Shaping a minibinder against a GNAT family N-acetyltransferase

The target is an N-acetyltransferase from Microbacteriaceae, a member of the GNAT family of enzymes, which typically move an acetyl group from acetyl-CoA onto an amine. The site in question combines one side of a helix, several stretches of strand and the loops around them.

The target sequence is: MRSSSTRSSRCSTGHRGASTSCVTCSRGSPCSLTEFLRPRPLAAGDRVGDFHCGQEQLDAWLRGRARGNERSGASRAMVSITRDGRVAGYYCLSSSSVVRDEVPTDLSRQQPDAIPVVLLGRLAIDEAFAGRGLGASLLQHATVRAIEAAEAIGIRAILVHAMTEKVVPFYERFGFTRFPGQDPTLYLLLADARKTIV

The starting minibinder, 83 residues long, is: MEIDLDKLLEEYLKKQNPEQRAVATQYFKNNKQALQRQIPKFDTKEEFWEFFSAAFDIALPLFLGEEIDDEGSPMAKFLKIIN

Modelled complex:
Amino acid sequence: MRSSSTRSSRCSTGHRGASTSCVTCSRGSPCSLTEFLRPRPLAAGDRVGDFHCGQEQLDAWLRGRARGNERSGASRAMVSITRDGRVAGYYCLSSSSVVRDEVPTDLSRQQPDAIPVVLLGRLAIDEAFAGRGLGASLLQHATVRAIEAAEAIGIRAILVHAMTEKVVPFYERFGFTRFPGQDPTLYLLLADARKTIV
Amino acid sequence: MEIDLDKLLEEYLKKQNPEQRAVATQYFKNNKQALQRQIPKFDTKEEFWEFFSAAFDIALPLFLGEEIDDEGSPMAKFLKIIN
């Protein structure tokens, strides 16, 4: 079905000369010290109305959480905020599981019928901050948090349902492996994640 | 020993608010079989309850985005129990 020309390509990365994103990083400072604050839980007063990541569902989810009227969910947004208070990106984690018979052997080996995983349910970057490494930074932050808890709560892997085929290479670059089949579901065993972080 | 995990969950939930109950219930659903496999590692129901409670006390902050304290924390208690 033909949707009009609004495919969200994040092609804004084609703007040369306008990308001054890591000027402060060239001074040897981490981008998080000069551009983005350390990720923290979303607070009720955080400004989210201007947040646009190119996927309406992800934008709306964040705004619903900021209003506080959807607190019955099993996860909370972790946000990265600019020094002037704008949410630049977010992720959320939730407890989930996968069925042993529906997953690759390296995920299912020596595991129960319902294999415990952490679902990276959402990862979204505001288009104004795309192409600056913030997505990778948030993914790493989520991965470290999962590793720190993994032994205590029995997590086998981090799971992600990619929103589109276009983002699959991003996750693969960070060690995620795609499930067989057509849905873009990927996983990263926590044992492998430990190798990439430390 | 015999342990009814559903009853332990009910007991754990008594002190939780609605948001915490949602997270704890989802965590339990996804981990019940793994928790069942841990039961033989404990000598008493009280020791298993401490393990059970500590595991949930660690899981809730992870999914709710809350800080976990250092010493005396649920993590430190949990590691003491399983070692």
């Amino acid at each position: 079905m033909r949707s009009s020309s609004t495919r969200s390509s994040r092609c804004s990365t084609g703007h040369r000369g306008a990308s001054t994103s890591c000027v402060t990083c060239s001074r040897g400072s981490p981008c998080s010290l000069t551009e983005f604050l350390r990720p923290r839980p979303l607070a009720a007063g955080d400004r989210v109305g201007d947040f646009h990541c190119g996927q309406e569902q992800l934008d709306a989810w964040l705004r619903g959480r900021a209003r506080g009227n959807e607190r019955s969910g099993a996860s909370r947004a972790m946000v990265s905020i600019t020094r002037d208070g704008r949410v630049a990106g977010y992720y959320c984690l939730s407890s989930s599981s996968v069925v042993r018979d529906e997953v690759p052997t390296d995920l299912s080996r020596q595991q129960p019928d319902a294999i415990p995983v952490v679902l990276l349910g959402r990862l979204a970057i505001d288009e104004a901050f795309a192409g600056r490494g913030l997505g990778a930074s948030l993914l790493q932050h989520a991965t470290v948090r999962a590793i720190e808890a993994a032994e205590a709560i029995g997590i086998r892997a981090i799971l992600v349902h990619a929103m589109t085929e276009k983002v699959v290479p991003f996750y693969e670059r960070f060690g995620f492996t795609r499930f067989p089949g057509q849905d873009p579901t990927l996983y990263l065993l926590l044992a492998d994640a430990r190798k990439t972080i430390v | 020993m015999e342990i009814d995990l559903d009853k332990l969950l009910e007991e754990y939930l008594k002190k939780q608010n609605p948001e915490q109950r949602a997270v704890a219930t989802q965590y339990f659903k996804n981990n019940k079989q793994a928790l069942q496999r841990q039961i033989p590692k404990f000598d008493t129901k009280e020791e298993f309850w401490e393990f059970f409670s500590a595991a949930f006390d660690i899981a809730l902050p992870l999914f709710l985005g809350e800080e976990i304290d250092d010493e005396g924390s649920p993590m430190a208690k949990f590691l003491k129990i399983i070692n």

All structures and outcomes here come from computational prediction, and none has been measured. Each mutant is made from the best design so far, called the baseline, and compared with it. The first baseline is the starting design, which has no reliable predicted placement on the target.

In silico, the binder mutation N30R should lower affinity for the target. It trades a compact, neutral amide in helix 2 for a long, positively charged side chain. Neither version settles convincingly on the target, so there are no trustworthy contacts to explain the difference.

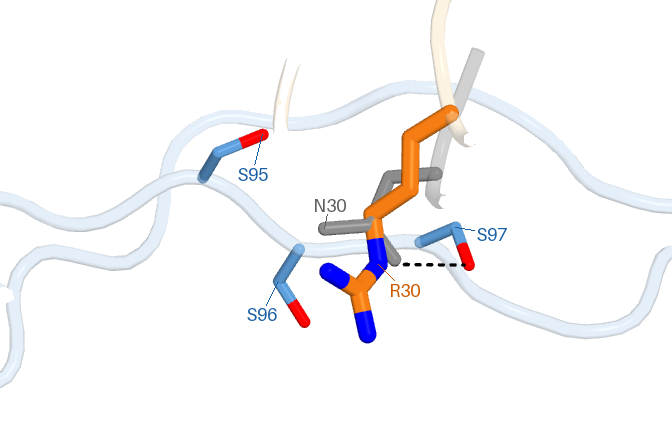
N30R beside target S95, S96 and S97, with the old side chain in gray, the new one in orange and target residues in blue. The close-ups each come from a single predicted structure, whose polar contacts are dashed; some don't hold up in repeat predictions, and the text doesn't count them.

After F63G, the binder is predicted to bind more loosely. Glycine removes an aromatic ring from helix 3 and tends to make helices less stable. Either effect could matter, but the placement is uncertain before and after, and the cause stays open.

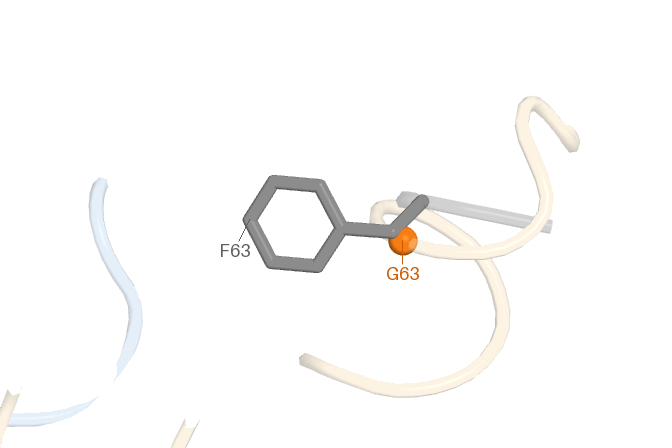
F63G, with the old binder laid onto the new pose and no target residue close enough to draw.

For the L64E mutant, the predicted strength of binding shrinks. A hydrophobic side chain in helix 3 becomes an acidic one, again without a dependable complex to interpret. The starting design remains the baseline.

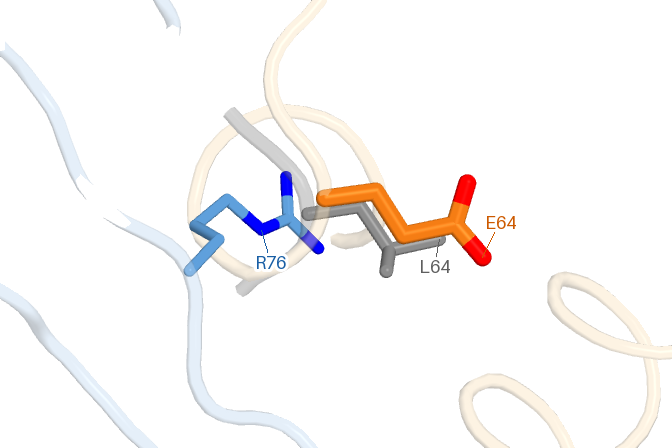
L64E beside target R76.

The N31A mutant is predicted to bind far more tightly than the baseline. The binder now takes up a well-defined position, with A31 in helix 2 just brushing target P116. So light a contact hardly explains the gain. Alanine may help by favoring the helix, or by removing a polar group from a close approach to the target. N31A is carried forward.

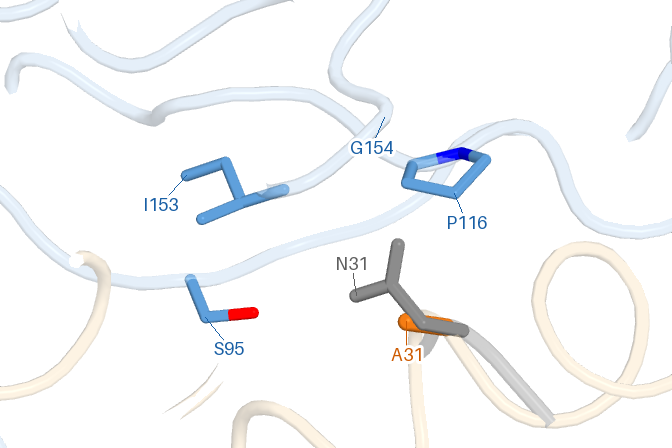
N31A among target S95, P116, I153 and G154.

The computed verdict on E66L is unfavorable. E66, in a binder loop, grazes target R76 and R145, whereas leucine grazes only R76. Binder Q33 gains a contact with target P112, but that does not compensate. A negative charge plausibly suits the two nearby arginines better than a hydrocarbon does.

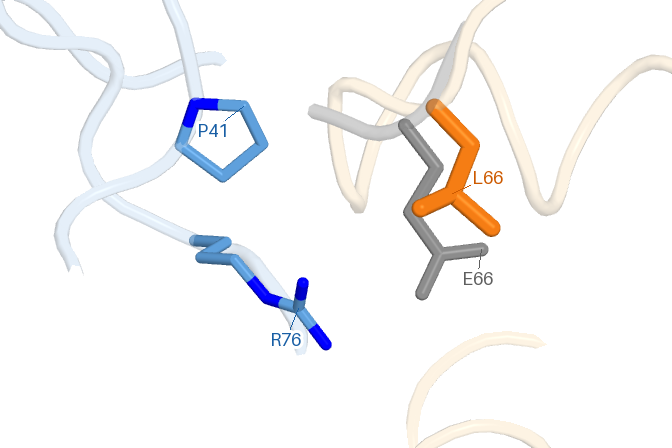
E66L near target P41 and R76.

In silico, E67I should sharply lower affinity. E67, next along the loop, forms a salt bridge with target R38. Isoleucine cannot make that pairing, and the mutant has no clear placement, which suggests that the charge helps anchor the loop.

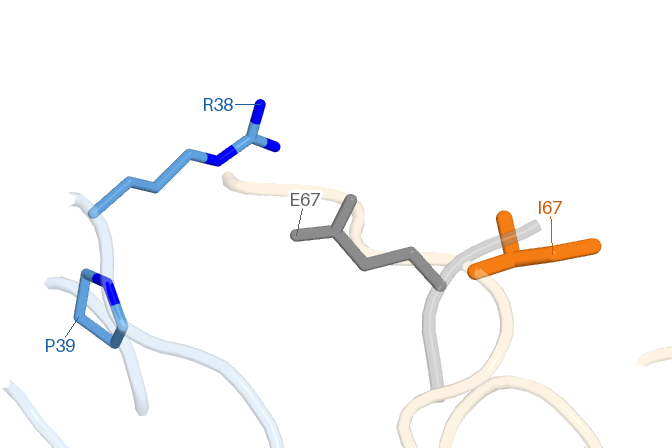
E67I laid onto the earlier design's pose, near target R38 and P39.

After R37F, the binder is expected to bind far more loosely. From helix 2, R37 hydrogen-bonds to the backbone of target Q110 and Q111 and rests against P112. With phenylalanine, the binding mode becomes uncertain. A rigid, bulky ring may be hard to accommodate beside this largely polar target loop.

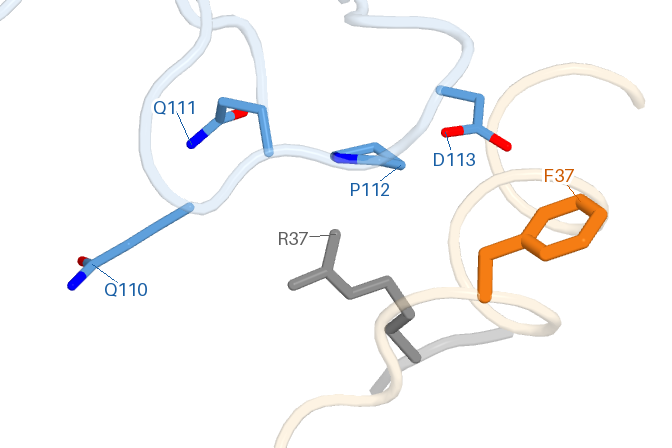
R37F laid onto the earlier design's pose, beside target Q110, Q111, P112 and D113.

For the A59W mutant, modelled binding weakens greatly. A59 in helix 3 sits against target I153, and with tryptophan no convincing complex emerges. The likely problem is space, since a methyl group already reaches the target and a large double ring could force the surfaces apart.

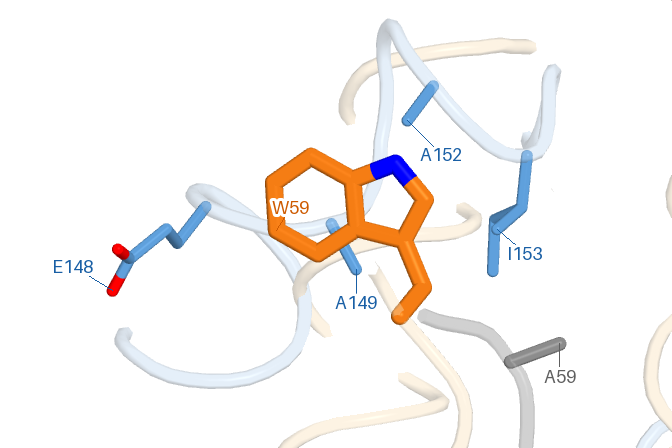
A59W laid onto the earlier design's pose, with target E148, A149, A152 and I153.

The G65V mutant is expected to bind far less tightly than the baseline. G65, in the binder loop, lies at the edge of contact with target P41, M78 and R145, while the valine version cannot be placed reliably. A branched side chain may crowd those neighbors or forbid a backbone turn that glycine allows.

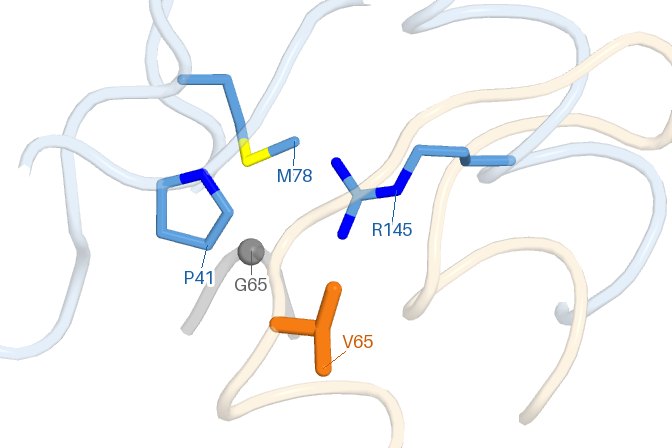
G65V laid onto the earlier design's pose, near target P41, M78 and R145.

For Y27F, the prediction is unfavorable. Y27 in helix 2 leans on target I153 and hydrogen-bonds to its backbone. Phenylalanine keeps the packing and adds target S95, while binder A22 meets target G73, but the hydrogen bond is gone. The tyrosine hydroxyl appears to be worth more than those additions, and the baseline still carries N31A alone.

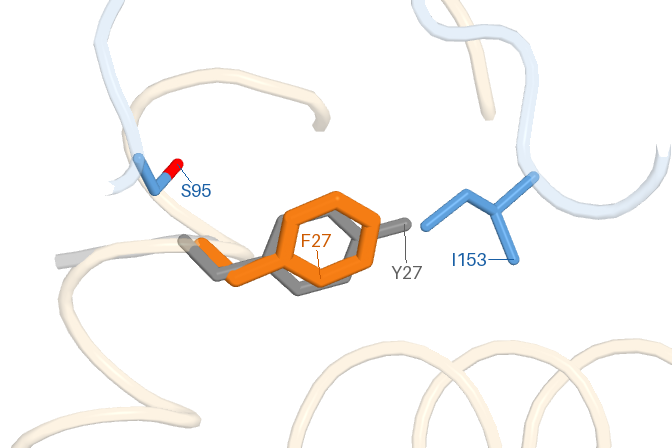
Y27F beside target S95 and I153.

In silico, F78M should leave affinity about where it is. F78 in helix 4 only skims target E148. The more flexible methionine settles against target A152, and binder I82 picks up target E151. These extra contacts bring no clear benefit, so F78 stays.

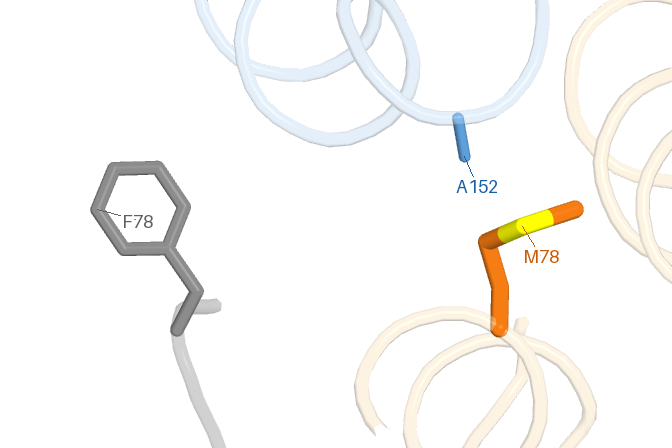
F78M near target A152, with the old binder laid onto the new pose.

After A34W, the binder is predicted to bind more tightly. A34 in helix 2 contacts only target P116, whereas tryptophan spans P116, I153 and G154. Nearby, binder A31 and Q33 now sit snugly against target P116 and P112, respectively. The broad ring seems to fill available space between a target strand and the end of the target helix. The baseline becomes N31A/A34W.

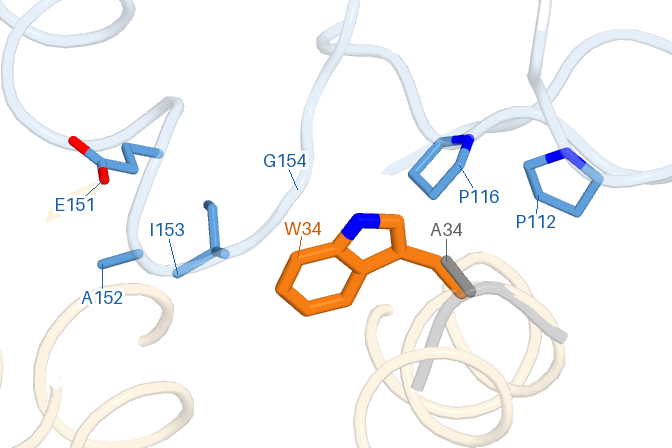
A34W with target residues including P112, P116, I153 and G154.

For the W49A mutant, the predicted strength of binding holds roughly steady. Neither side chain at this helix 3 position makes a lasting contact with the target, which probably explains why so large a change in size matters so little. The mutation is not kept.

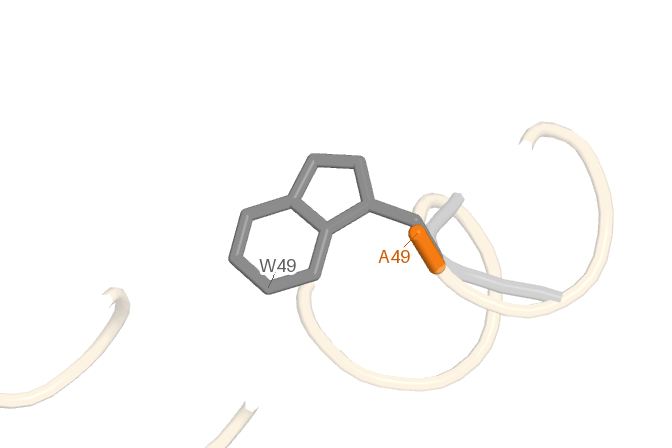
W49A, with no target residue close enough to draw.

The L64D mutant is predicted to bind much less tightly than the baseline. L64 lies against target R76, and with aspartate the binder loses its defined position. An acid beside an arginine sounds attractive, but aspartate is short and a poor helix former, so it may fail to reach its partner or may distort the end of helix 3.

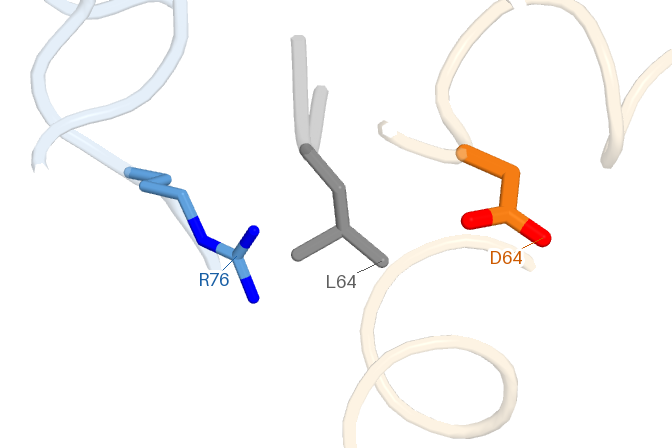
L64D laid onto the earlier design's pose, beside target R76.

The computed call on D70V is favorable. D70 in the binder loop has no consistent partner on the target, while valine nestles against target E148 and A152. The backbone of binder E66 gains a hydrogen bond to target R145, and binder I68 packs against the same arginine. Binder M75 meets target A152 as binder F78 gives up its contact there. Removing a negative charge near E148 and adding a nonpolar surface probably lets the loop lie along the target helix. D70V joins the baseline.

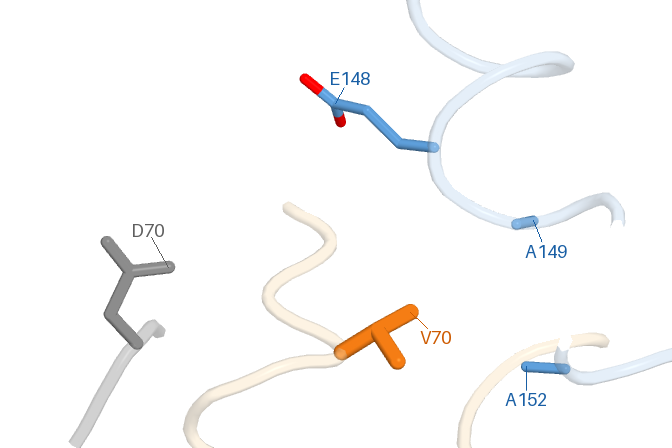
D70V near target E148, A149 and A152, with the old binder laid onto the new pose.

In silico, L64E on this baseline should not appreciably alter affinity. Leucine's packing against target R76 gives way to glancing contacts with target P41 and R76. Glutamate is longer and more comfortable in a helix than aspartate, which may explain why it is tolerated here. The same mutation was unfavorable in the starting design, so its effect seems to depend on the surrounding sequence. L64 is retained.

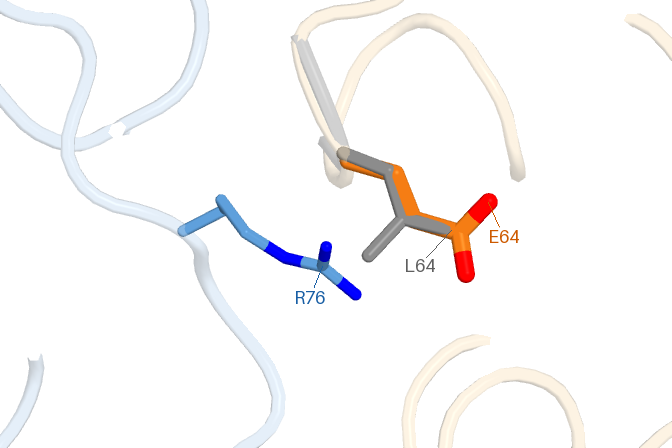
L64E next to target R76.

After R37S, the binder is expected to bind much as before. Serine gives up arginine's hydrogen bonds to the backbone of target Q110 and Q111, along with its packing against Q111 and P112, and makes no stable contact of its own. Those interactions therefore look dispensable on this baseline. The loss with R37F may owe more to the added ring than to the missing arginine, although that mutant was made on an earlier baseline. R37 stays.

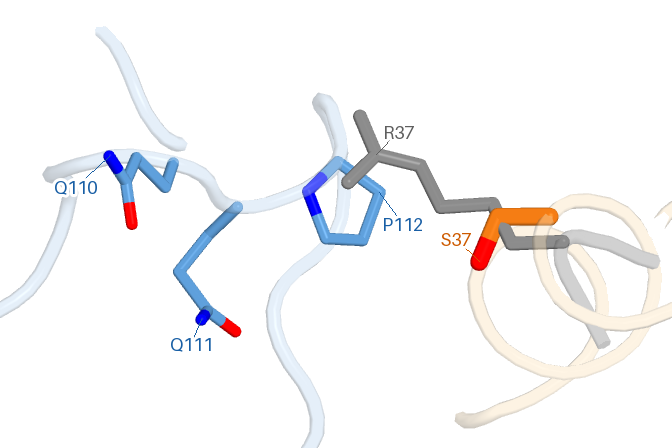
R37S beside target Q110, Q111 and P112.

The best design overall is N31A/A34W/D70V. It is predicted to bind far better than the start, and its interface is modelled with confidence.

Its sequence is: MEIDLDKLLEEYLKKQNPEQRAVATQYFKNAKQWLQRQIPKFDTKEEFWEFFSAAFDIALPLFLGEEIDVEGSPMAKFLKIIN

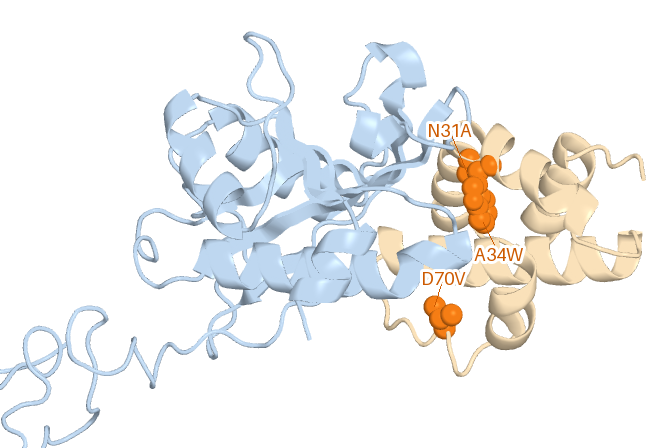
The final complex, with the target in pale blue, the binder in pale orange and the side chains changed by N31A/A34W/D70V as orange spheres.

Against this target, the predictions favor a binder whose helix 2 combines backbone-directed hydrogen bonds with well-sized nonpolar side chains. The amides of binder Q26, N30 and Q33 bond to the target backbone around S95, S97, D113 and A114, and the hydroxyl of Y27 reaches the backbone of target I153. Beside target P116, a small alanine is preferred at binder position 31 and a broad tryptophan at 34.

Helix 3 supplies hydrophobic packing. Binder I58 and a small A59 meet the target helix around I153, while F63 covers target L93, S94, S95 and V118. In the binder loop that follows, the predictions favor glycine at 65, glutamates at 66 and 67 near the target's arginines, and a nonpolar valine at 70 against target E148 and A152.

The changes to avoid, by the same predictions, are great bulk at binder position 59, branching at 65, phenylalanine at 37, aspartate at 64, hydrophobic replacements for E66 and E67, and loss of the Y27 hydroxyl. Serine at 37, alanine at 49 and methionine at 78 appear tolerated, as does glutamate at 64 in the final design, but none is expected to improve binding.